Scientist: The target is a DUF4312 family protein from Lacrimispora, and the sequence may be only one domain of it.
Target sequence: MTKPITEEMEMTLQIEGRGQTKEQALNAAFSNLKNEVGGTPLRIEPLDAEVLEADEIQYTERFLFLFFRRTRFEYFLRLRVRVRVVCIKMESIPFKRKTNKSIFR
Starting antibody Fv, numbered sequentially along each chain: VH: EVQLVESGAEVKKPGASVKVSCKASGYKFTSSVIHWVRQAPGQRLEWMGWIMIFNDDTKYSQKFQDRVTITRDTSASTAYMELSSLRSEDTAIYYCARYPLSPPRSSGKPLPNGLTYWGQGTLVTVSS VL: QSALTQPASVSGSPGQSITISCTGTSSDVGRKIYVSWFQQHPGKAPKLMLYDNSKRPSGVSSRFSGSKSGNTASLTISGLQAEDEADYYCSSEPRTYVYVFGGGTKLTVL

Here is the predicted structure of the unmutated complex.
Amino acid sequence: MTKPITEEMEMTLQIEGRGQTKEQALNAAFSNLKNEVGGTPLRIEPLDAEVLEADEIQYTERFLFLFFRRTRFEYFLRLRVRVRVVCIKMESIPFKRKTNKSIFR
Amino acid sequence: EVQLVESGAEVKKPGASVKVSCKASGYKFTSSVIHWVRQAPGQRLEWMGWIMIFNDDTKYSQKFQDRVTITRDTSASTAYMELSSLRSEDTAIYYCARYPLSPPRSSGKPLPNGLTYWGQGTLVTVSS
Amino acid sequence: QSALTQPASVSGSPGQSITISCTGTSSDVGRKIYVSWFQQHPGKAPKLMLYDNSKRPSGVSSRFSGSKSGNTASLTISGLQAEDEADYYCSSEPRTYVYVFGGGTKLTVL
């Protein structure tokens, strides 16, 4: 029976993001998921999420040569997520050495 | 029983390198993140970096990133930490510590999110 | 870059309760971070006593409890015993698997 070349693991990670809407903050957080796992995973499957921090940050925006002021919001979201990760076990790939003939060029 | 056994004490001169080993037993070696933490005499614990065993990914503390290299040998169930360009202030006990990862499709008790298993520590003395 | 501030020492009598604080720096304002606590006897490796602010690993006595409020985490040891005399370190994980340790607190049991 052929050994699988993949390995699965469950990890707990922290991800965060910000945006001008709550949805943008969420999407930004999850866009960082691959970087938090590291390496070159084949698949990352979120299993669970817990909110660590969720902020609505109020600020005053000035524009038109400081003529106008308006209230703006920025959203910050930080999550703890549990993920299932699938990676290739490089040492399990059965490379076979072949000798190529010399190519004169 | 989960165990992490480190290599023996080392005495080094300034400018040399040291490589400390951390042999794991009692669990699936790939199901861990191995951290390295040092403690100079009378000082606080200081995190140096980690290696994620299953994918060979590493991360180093900014303080040590120019001098530390963390590696692993899955066939030997052993992680390594090499610190180069040693100085006298590098005299410390060097610990390896395991952050366990959960096996896939776990239905049992979750493993702690923390450094649950530690090696006995390796004293590295740097003296001229 | 952030440091965790702990008192240098605390003391208590057998049977009493004591609390050790662990306060994050201003860079932790507005952030929820998980805190772990480690016990270290002289000449020994640290032992994880609490993780995720208040959870106990298997084999750790329920005399050890943890809490958090704002930027301050607390370790409480009830029913103080002589063997609790040790150094105690808090730590935080500001990013996945990145650790910051406090300066440690020496607990003396009188």
């Amino acid at each position: 029976m052929t050994k699988p070349i993949t390995e699965e693991m469950e990890m707990t990670l922290q991800i965060e993001g910000r945006g001008q809407t709550k949805e943008q903050a969420l999407n930004a957080a999850f866009s960082n998921l691959k970087n938090e796992v590291g390496g070159t995973p084949l698949r990352i499957e979120p299993l669970d999420a817990e909110v660590l921090e969720a902020d609505e940050i109020q600020y005053t925006e000035r524009f038109l040569f400081l003529f106008f002021r308006r209230t703006r919001f920025e959203y910050f979201l930080r999550l703890r997520v549990r993920v299932r990760v699938v990676c290739i076990k490089m040492e399990s790939i059965p490379f076979k050495r072949k000798t190529n003939k010399s190519i004169f060029r | 029983e989960v165990q992490l056994v480190e290599s023996g004490a080392e005495v080094k001169k300034p400018g040399a390198s040291v490589k400390v080993s951390c042999k794991a037993s009692g669990y699936k070696f790939t199901s861990s993140v191995i951290h390295w933490v040092r403690q100079a005499p009378g000082q606080r614990l200081e995190w140096m970096g980690w290696i994620m065993i299953f994918n060979d990914d590493t991360k180093y503390s900014q303080k040590f990133q120019d001098r530390v290299t963390i590696t692993r040998d899955t066939s030997a169930s052993t992680a390594y930490m090499e610190l180069s360009s040693l100085r006298s202030e590098d005299t410390a006990i060097y610990y390896c510590a395991r952050y366990p990862l959960s096996p896939p499709r776990s239905s049992g008790k979750p493993l702690p999110n923390g450094l649950t298993y530690w090696g006995q520590g390796t004293l590295v003395t740097v003296s001229s | 870059q952030s440091a965790l501030t702990q008192p240098a020492s605390v003391s208590g009598s057998p049977g009493q309760s004591i609390t050790i604080s662990c306060t994050g720096t201003s860079s932790d304002v507005g952030r929820k971070i998980y805190v772990s606590w480690f016990q270290q006897h002289p000449g020994k490796a640290p032992k994880l006593m609490l993780y995720d602010n208040s959870k106990r690993p298997s084999g750790v006595s329920s005399r050890f409890s943890g809490s958090k409020s704002g930027n301050t985490a607390s370790l409480t040891i009830s029913g103080l015993q002589a063997e609790d005399e040790a150094d105690y370190y808090c730590s935080s994980e500001p990013r996945t698997y990145v650790y910051v340790f406090g300066g440690g607190t020496k607990l003396t049991v009188l």
Every judgement about binding here is inferred from modelled structures; nothing has been measured. The first edit is R31H in VL, in CDR-L1. Is the variant a poorer binder of the target than the parent sequence?

Colleague: Yes, a poorer binder by prediction, so the parent sequence stays. VL Arg31 forms a salt bridge with target Glu16 and packs against target Glu53, although it also sits near the like charge of target Arg78. His31 packs on target Phe76 instead, and neither glutamate contact survives. VL Thr96 also loses its hydrogen bond to target Glu36. The likely reason is charge: histidine is shorter than arginine and mostly neutral at physiological pH, so it is a weaker partner for acidic residues.

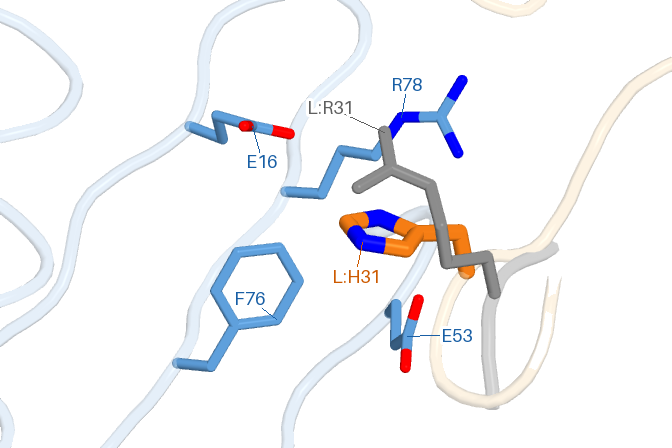
Close-up of VL R31H, old side chain gray and new one orange, with target residues Glu16, Glu53, Phe76 and Arg78 in blue. The close-ups each come from a single predicted structure, whose polar contacts are dashed; the text goes by what most predictions agree on, which may be fewer bonds.

Scientist: Next is R105S in VH, in the long CDR-H3 loop. Does this variant outperform the parent sequence at binding?

Colleague: No, the two are predicted to perform alike, and the edit is not carried forward. VH Arg105 makes only glancing contact with target Glu10 and Arg84, and Ser105 has no lasting contact at all. Elsewhere, VL Tyr34 stops packing on target Leu52. Presumably the arginine contributes so little in this pose that there is little to lose.

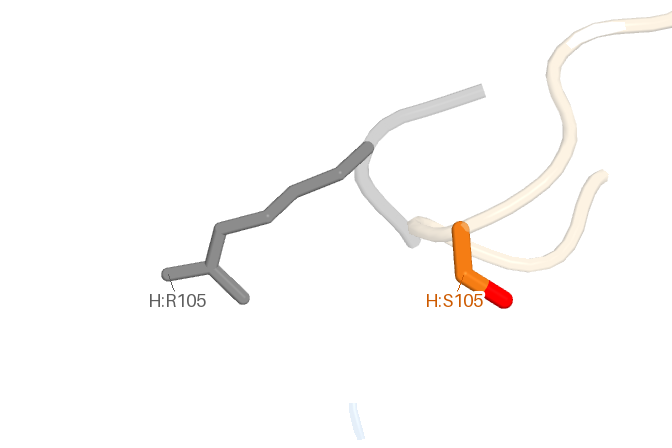
Close-up of VH R105S, with the old binder laid onto the new pose and no target residue close enough to be drawn.

Scientist: Staying in CDR-H3, take S102R in VH. Is the variant a weaker or stronger partner for the target?

Colleague: Stronger, the predictions say, and S102R joins the parent sequence. VH Ser102 already pairs with target Glu10, backbone to backbone. Arg102 keeps that hydrogen bond and adds side-chain packing on the same glutamate. A positive side chain beside a negative one is a plausible source of the gain. VL Lys32 shifts too: it picks up a backbone hydrogen bond to target Glu53 and packs there, giving up its packing on target Leu52.

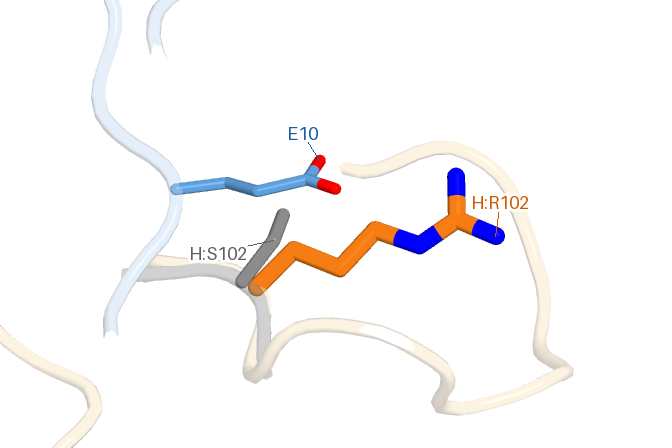
Close-up of VH S102R beside target residue Glu10.

Scientist: Now CDR-H2, with D57S in VH. Is this variant a stronger binder than the parent sequence?

Colleague: No, equivalent as far as the models can tell, so the parent sequence keeps Asp57. The aspartate packs on target Gly38, and so does the serine. The neighbouring VH Asn55 gains a side-chain hydrogen bond to the backbone of Gly38, without a visible benefit in the ranking. The aspartate's charge has no listed partner here, which may be why removing it costs nothing.

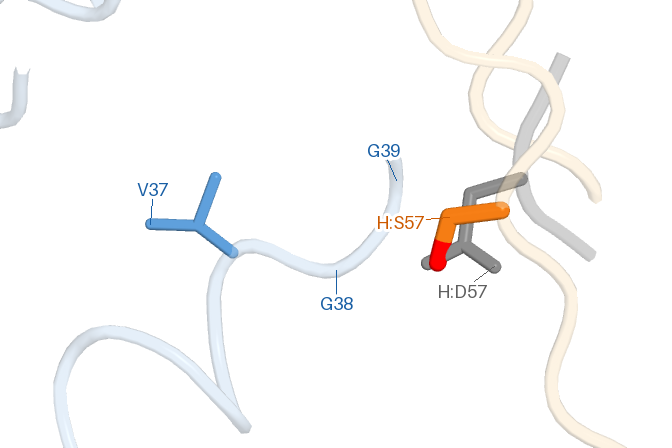
Close-up of VH D57S, with target residues Val37, Gly38 and Gly39.

Scientist: Also in CDR-H2, F54Y in VH adds just a hydroxyl. Choose one label: beneficial, detrimental or neutral?

Colleague: Detrimental, by prediction, and Phe54 stays. The phenylalanine packs on target Glu7, Met9, Met11, Val85 and Cys87. Tyr54 keeps Met9, Met11 and Cys87 but loses Glu7 and Val85. VH Asn55 starts packing on target Gly39, while VL Lys32 loses its backbone hydrogen bonds to target Glu53 and Arg78. The inference is that a polar hydroxyl is unwelcome in a mostly greasy patch.

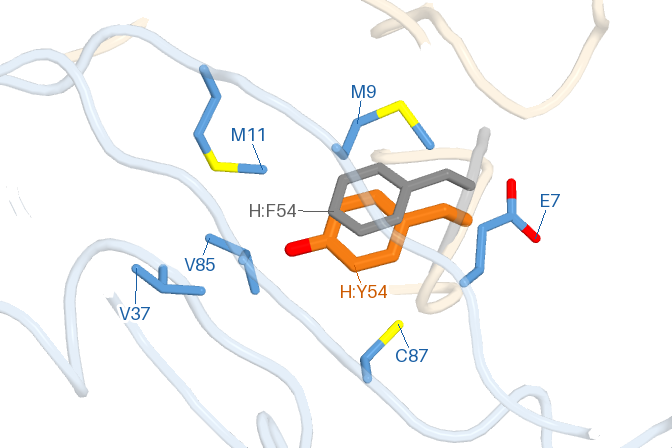
Close-up of VH F54Y, with target residues Glu7, Met9, Met11, Val37, Val85 and Cys87.

Scientist: Two positions earlier in the same loop is M52I in VH. Would it tighten or loosen the grip on the target?

Colleague: Tighten it, according to the predictions, and M52I is carried forward. The contacts don't explain why. VH Met52 packs on target Met11, whereas Ile52 only grazes Met11 and Val37. VL Thr96 gains packing on target Glu36, but VH Arg105 gives up a salt bridge with target Glu8 that it forms in the parent's model. On contacts alone, this looks no better than even.

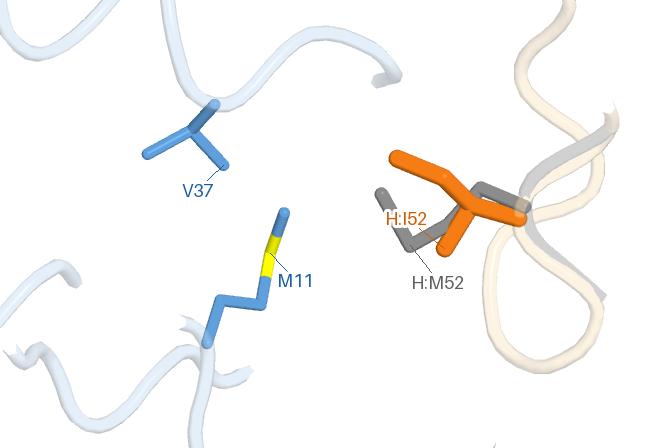
Close-up of VH M52I, with target residues Met11 and Val37.

Scientist: Over to CDR-L3, and Y97R in VL. Is the variant a poorer binder than the parent sequence?

Colleague: Yes, it is expected to bind less well, so Tyr97 remains. The tyrosine packs on target Met11, and its side chain hydrogen-bonds to the backbone of target Thr12. Arg97 keeps the hydrogen bond but not the packing on Met11. VL Thr96 next door also loses both its hydrogen bond to target Glu36 and its packing there. A likely reason is that a charged, flexible chain replaces an aromatic ring that suits a methionine.

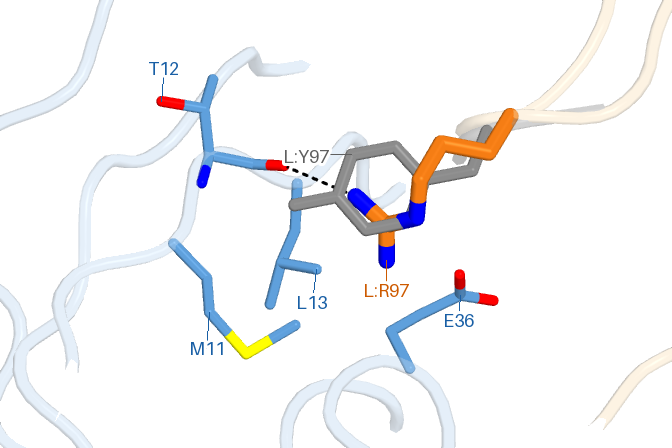
Close-up of VL Y97R, with target residues Met11, Thr12, Leu13 and Glu36.

Scientist: In CDR-H1, consider S31R in VH. Does it outperform the parent sequence?

Colleague: No, it is predicted to underperform, and Ser31 stays. The small serine packs on target Met9. Arg31 gives that up for a salt bridge with target Glu7. VL Lys32 also gains a salt bridge with target Glu50 and packing on Leu52. Against that, three VH contacts disappear: Phe54 with target Val85, Asn55 with Cys87, and Asp57 with Gly38. Perhaps the bulk and charge of arginine disturb the neighbouring packing by more than the new salt bridges repay.

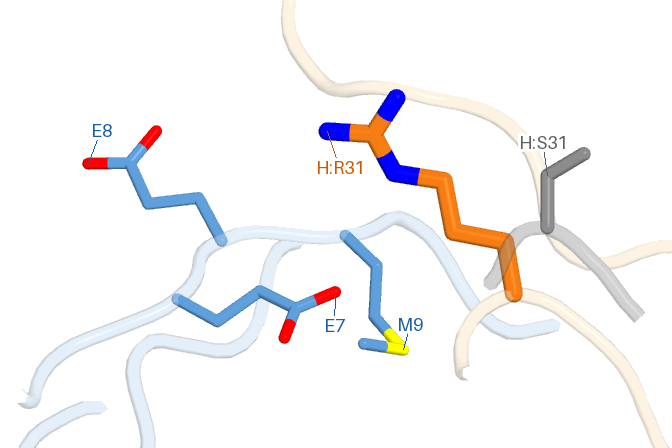
Close-up of VH S31R, with target residues Glu7, Glu8 and Met9.

Scientist: Here is a triple in VH: T30R in CDR-H1 + D57H in CDR-H2 + P103R in CDR-H3. Is this variant a weaker or stronger partner?

Colleague: Stronger, it appears from the models, and all three edits go into the parent sequence. VH Thr30 has one hydrogen bond to target Glu7; Arg30 forms salt bridges with target Glu7 and Glu91 and packs on Glu7 and Lys89. VH Pro103 grazes target Met9; Arg103 packs on it and forms a salt bridge with Glu7. His57 still packs on target Gly38 but no longer on Gly39. Elsewhere, VH Pro104 gains packing on target Arg84 and VL Lys32 on Leu52, while VH Asn55 loses Cys87 and VL Thr96 loses its packing on Glu36. New positive charge facing acidic residues is the natural suspect, but the edits came together, so none can claim the credit.

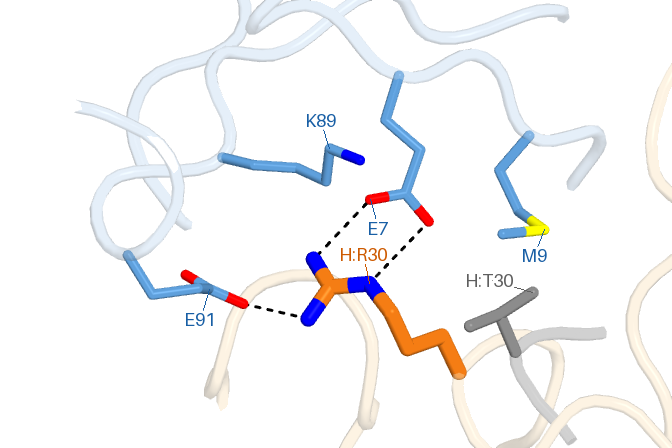
Close-up of VH T30R from the triple variant, with target residues Glu7, Met9, Lys89 and Glu91.

Scientist: Back to VH position 31, this time S31A. Is it a stronger binder than the parent sequence?

Colleague: No, predicted equivalent, and the serine is kept. Both Ser31 and Ala31 pack on target Met9, and nothing else of note changes. The serine hydroxyl has no listed partner on the target, so its loss plausibly goes unnoticed.

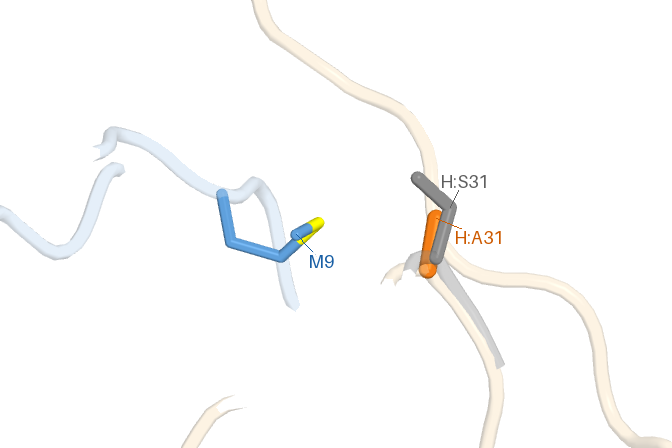
Close-up of VH S31A beside target residue Met9.

Scientist: Another triple, across both chains: R30A in VH CDR-H1 + Y34F in VL CDR-L1 + E93R in VL CDR-L3. Beneficial, detrimental or neutral?

Colleague: Detrimental, on the predictions, and none of the three is adopted. VH Ala30 loses the salt bridges with target Glu7 and Glu91, leaving a faint touch on Glu7 and Met9. VL Phe34 still packs on target Leu52 and Arg80 but loses the hydrogen bond to Glu50 and the packing there. VL Glu93 has a backbone hydrogen bond to target Gln14; Arg93 lacks it and sits near the like charge of target Arg80. VH Phe54 does gain packing on target Glu7, but VH Asn113 loses Arg80 and VL Lys32 its backbone hydrogen bond to Arg78. Lost charge pairing probably matters, though the blame can't be divided.

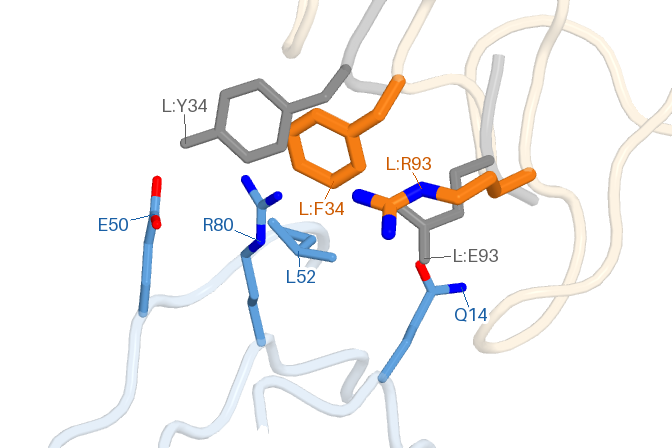
Close-up of VL Y34F and E93R, with target residues Gln14, Glu50, Leu52 and Arg80.

Scientist: In CDR-L3, T96N in VL. Would it tighten or loosen the grip?

Colleague: Neither, likely, so the parent sequence is unchanged. Asn96 reproduces every listed contact of Thr96: packing on target Leu13, a side-chain hydrogen bond to the backbone of target Gln14, and another hydrogen bond to Glu36. A few contacts shift elsewhere, mainly among VL CDR-L1 and target Arg78 and Arg80. Both side chains are small and polar, which fits the tie.

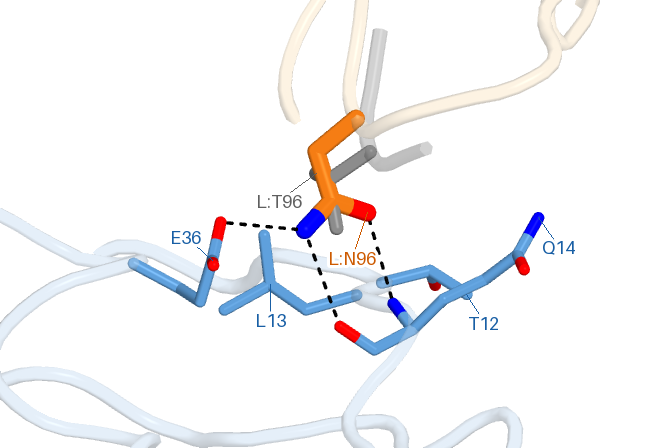
Close-up of VL T96N, with target residues Thr12, Leu13, Gln14 and Glu36.

Scientist: Further along CDR-H3, L111P in VH. Is this variant a poorer binder?

Colleague: No, an equivalent one in the models, and Leu111 stays. Neither the leucine nor the proline has a lasting contact with the target, which probably accounts for the result.

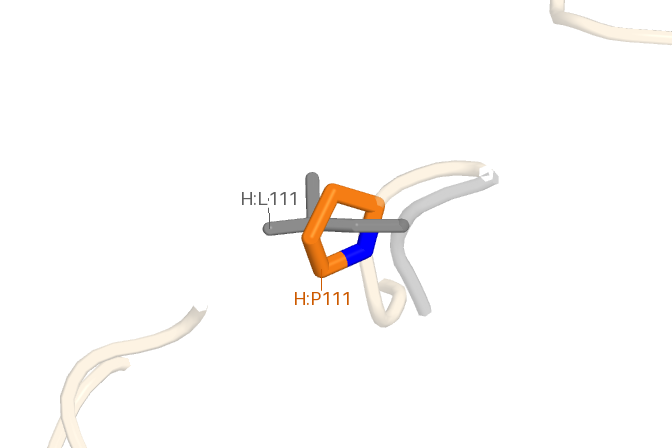
Close-up of VH L111P, with no target residue close enough to be drawn.

Scientist: And N113L in VH, near the end of that loop: does it outperform the parent sequence?

Colleague: No, they are predicted to perform alike, so Asn113 is retained. Asn113 packs on target Arg80, while Leu113 packs on target Thr12 instead. One modest contact seems to stand in for another.

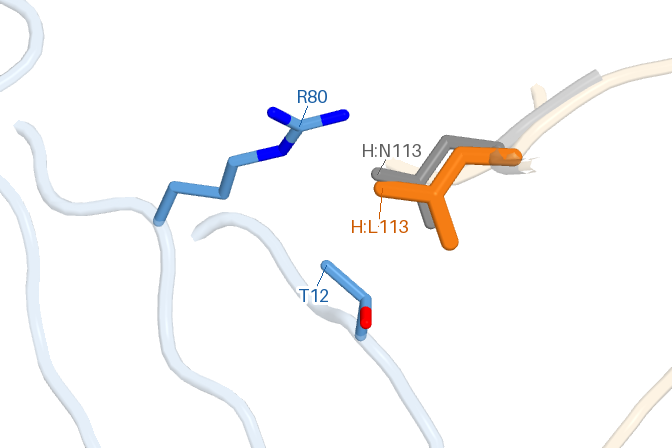
Close-up of VH N113L, with target residues Thr12 and Arg80.

Scientist: Now S31M in VH CDR-H1 + F54M in VH CDR-H2 + I33V in VL CDR-L1. Weaker or stronger partner?

Colleague: Weaker, by prediction, and the whole set is left out. VH Met31 still packs on target Met9, as Ser31 does. VH Phe54 packs on target Met9, Met11, Val85 and Cys87; Met54 keeps Met9 and Cys87, adds Glu7 and Glu8, and loses Met11 and Val85. VL position 33 grazes target Arg78 either way. Around them, VH Ile52 gains packing on Met9 and Met11, and VH Leu101 moves from Met9 to Met11. VH Arg103 loses its packing on Met9, and VL Arg31 its packing on Glu53. Losing the aromatic ring at 54 may hurt, but this variant alone can't show it.

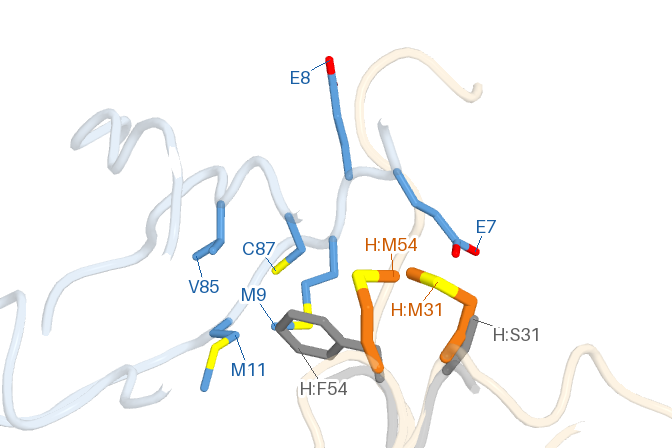
Close-up of VH S31M and F54M, with target residues Glu7, Glu8, Met9, Met11, Val85 and Cys87.

Scientist: Three edits in VL: K32R + Y34N in CDR-L1 + R95K in CDR-L3. Is this a stronger binder than the parent sequence?

Colleague: No, the prediction is equivalence, and the parent sequence stands. Lys32 has a salt bridge with target Glu50, backbone hydrogen bonds to Leu52 and Arg78, and packing on Leu52. Arg32 keeps the packing, but its hydrogen bonds now go to the backbone of Val51 and, from its own backbone, to Arg80. Asn34 only grazes Arg80, losing Tyr34's hydrogen bond to Glu50 and its packing on Glu50, Leu52 and Arg80. Lys95 gains a salt bridge with target Glu16, where Arg95 merely grazes Gln14. Other contacts vanish, including the salt bridge between VL Asp52 and target Arg80. Gains may offset losses, but the contacts alone would not have foretold a tie.

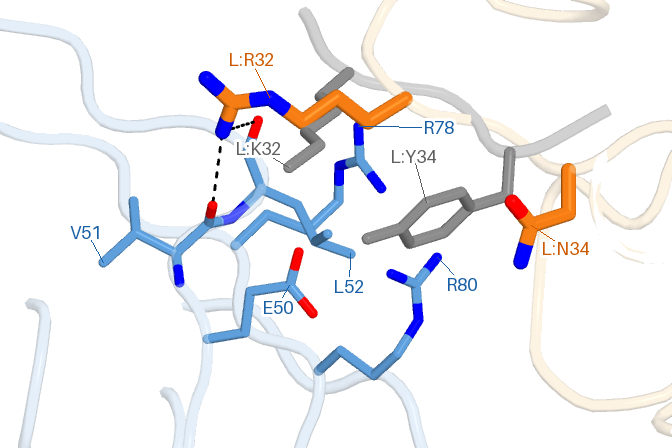
Close-up of VL K32R and Y34N, with target residues Glu50, Val51, Leu52, Arg78 and Arg80.

Scientist: Take I33V in VL by itself, then. Beneficial, detrimental or neutral?

Colleague: Neutral, as predicted, and Ile33 stays. Isoleucine and valine both graze target Arg78, and they differ by a single methylene group. This also informs the earlier triple: its predicted loss more likely comes from S31M, F54M or the two together.

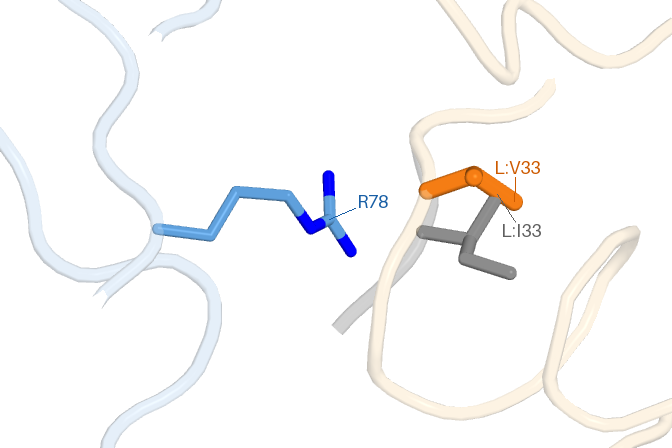
Close-up of VL I33V beside target residue Arg78.

Scientist: Which design stands as the best overall?

Colleague: The parent sequence as it now is: the start plus T30R, M52I, D57H, S102R and P103R, all in VH. It is predicted to be a far better binder than the starting design, and its modelled interface is confident.
Final design: VH: EVQLVESGAEVKKPGASVKVSCKASGYKFRSSVIHWVRQAPGQRLEWMGWIIIFNDHTKYSQKFQDRVTITRDTSASTAYMELSSLRSEDTAIYYCARYPLRRPRSSGKPLPNGLTYWGQGTLVTVSS VL: QSALTQPASVSGSPGQSITISCTGTSSDVGRKIYVSWFQQHPGKAPKLMLYDNSKRPSGVSSRFSGSKSGNTASLTISGLQAEDEADYYCSSEPRTYVYVFGGGTKLTVL

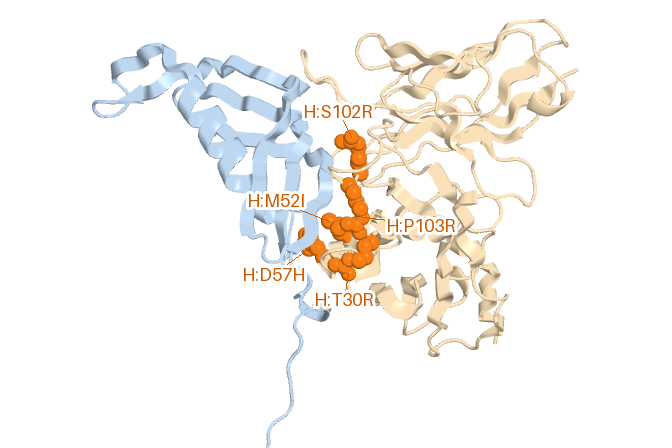
The whole final complex, target pale blue and binder pale orange, with the side chains that differ from the start as orange spheres.

Scientist: So what does this target want from a binder?

Colleague: The predictions favor matching two kinds of surface. The first is greasy: target Met9, Met11, Val85 and Cys87. VH Phe54 covers it, and both alternatives tried there, tyrosine alone and methionine in a group, rank worse. VL Tyr97 adds an aromatic ring over Met11, and arginine is a poor substitute. VH 31 should stay small: serine and alanine tie, arginine loses, and methionine appears only in a losing group.

The second is acidic: target Glu7, Glu8, Glu10 and Glu91 facing VH, and Glu16, Glu50 and Glu53 facing VL. Arginine is favored at VH 102 and VL 31. Arginines at VH 30 and 103 look well placed too, though they arrived together with His57, so their separate worth is unknown. Positive charge is no cure-all, as VH S31R and VL Y97R show. Near target Arg78 and Arg80 an added positive charge carries some risk, but VL Arg31 is tolerated beside Arg78, and E93R was tested only in a group.

Isoleucine is favored at VH 52, for reasons the contacts don't reveal. VH 105, 111 and 113 and VL 33 and 96 tolerate the single changes tried, so they offer freedom more than grip. VL 32 and 34 are less settled: Tyr34 makes good contacts, yet a group replacing both residues ties. What to avoid, then, is polarity or charge in the methionine patch, bulk at VH 31, and loss of the arginines that face glutamates.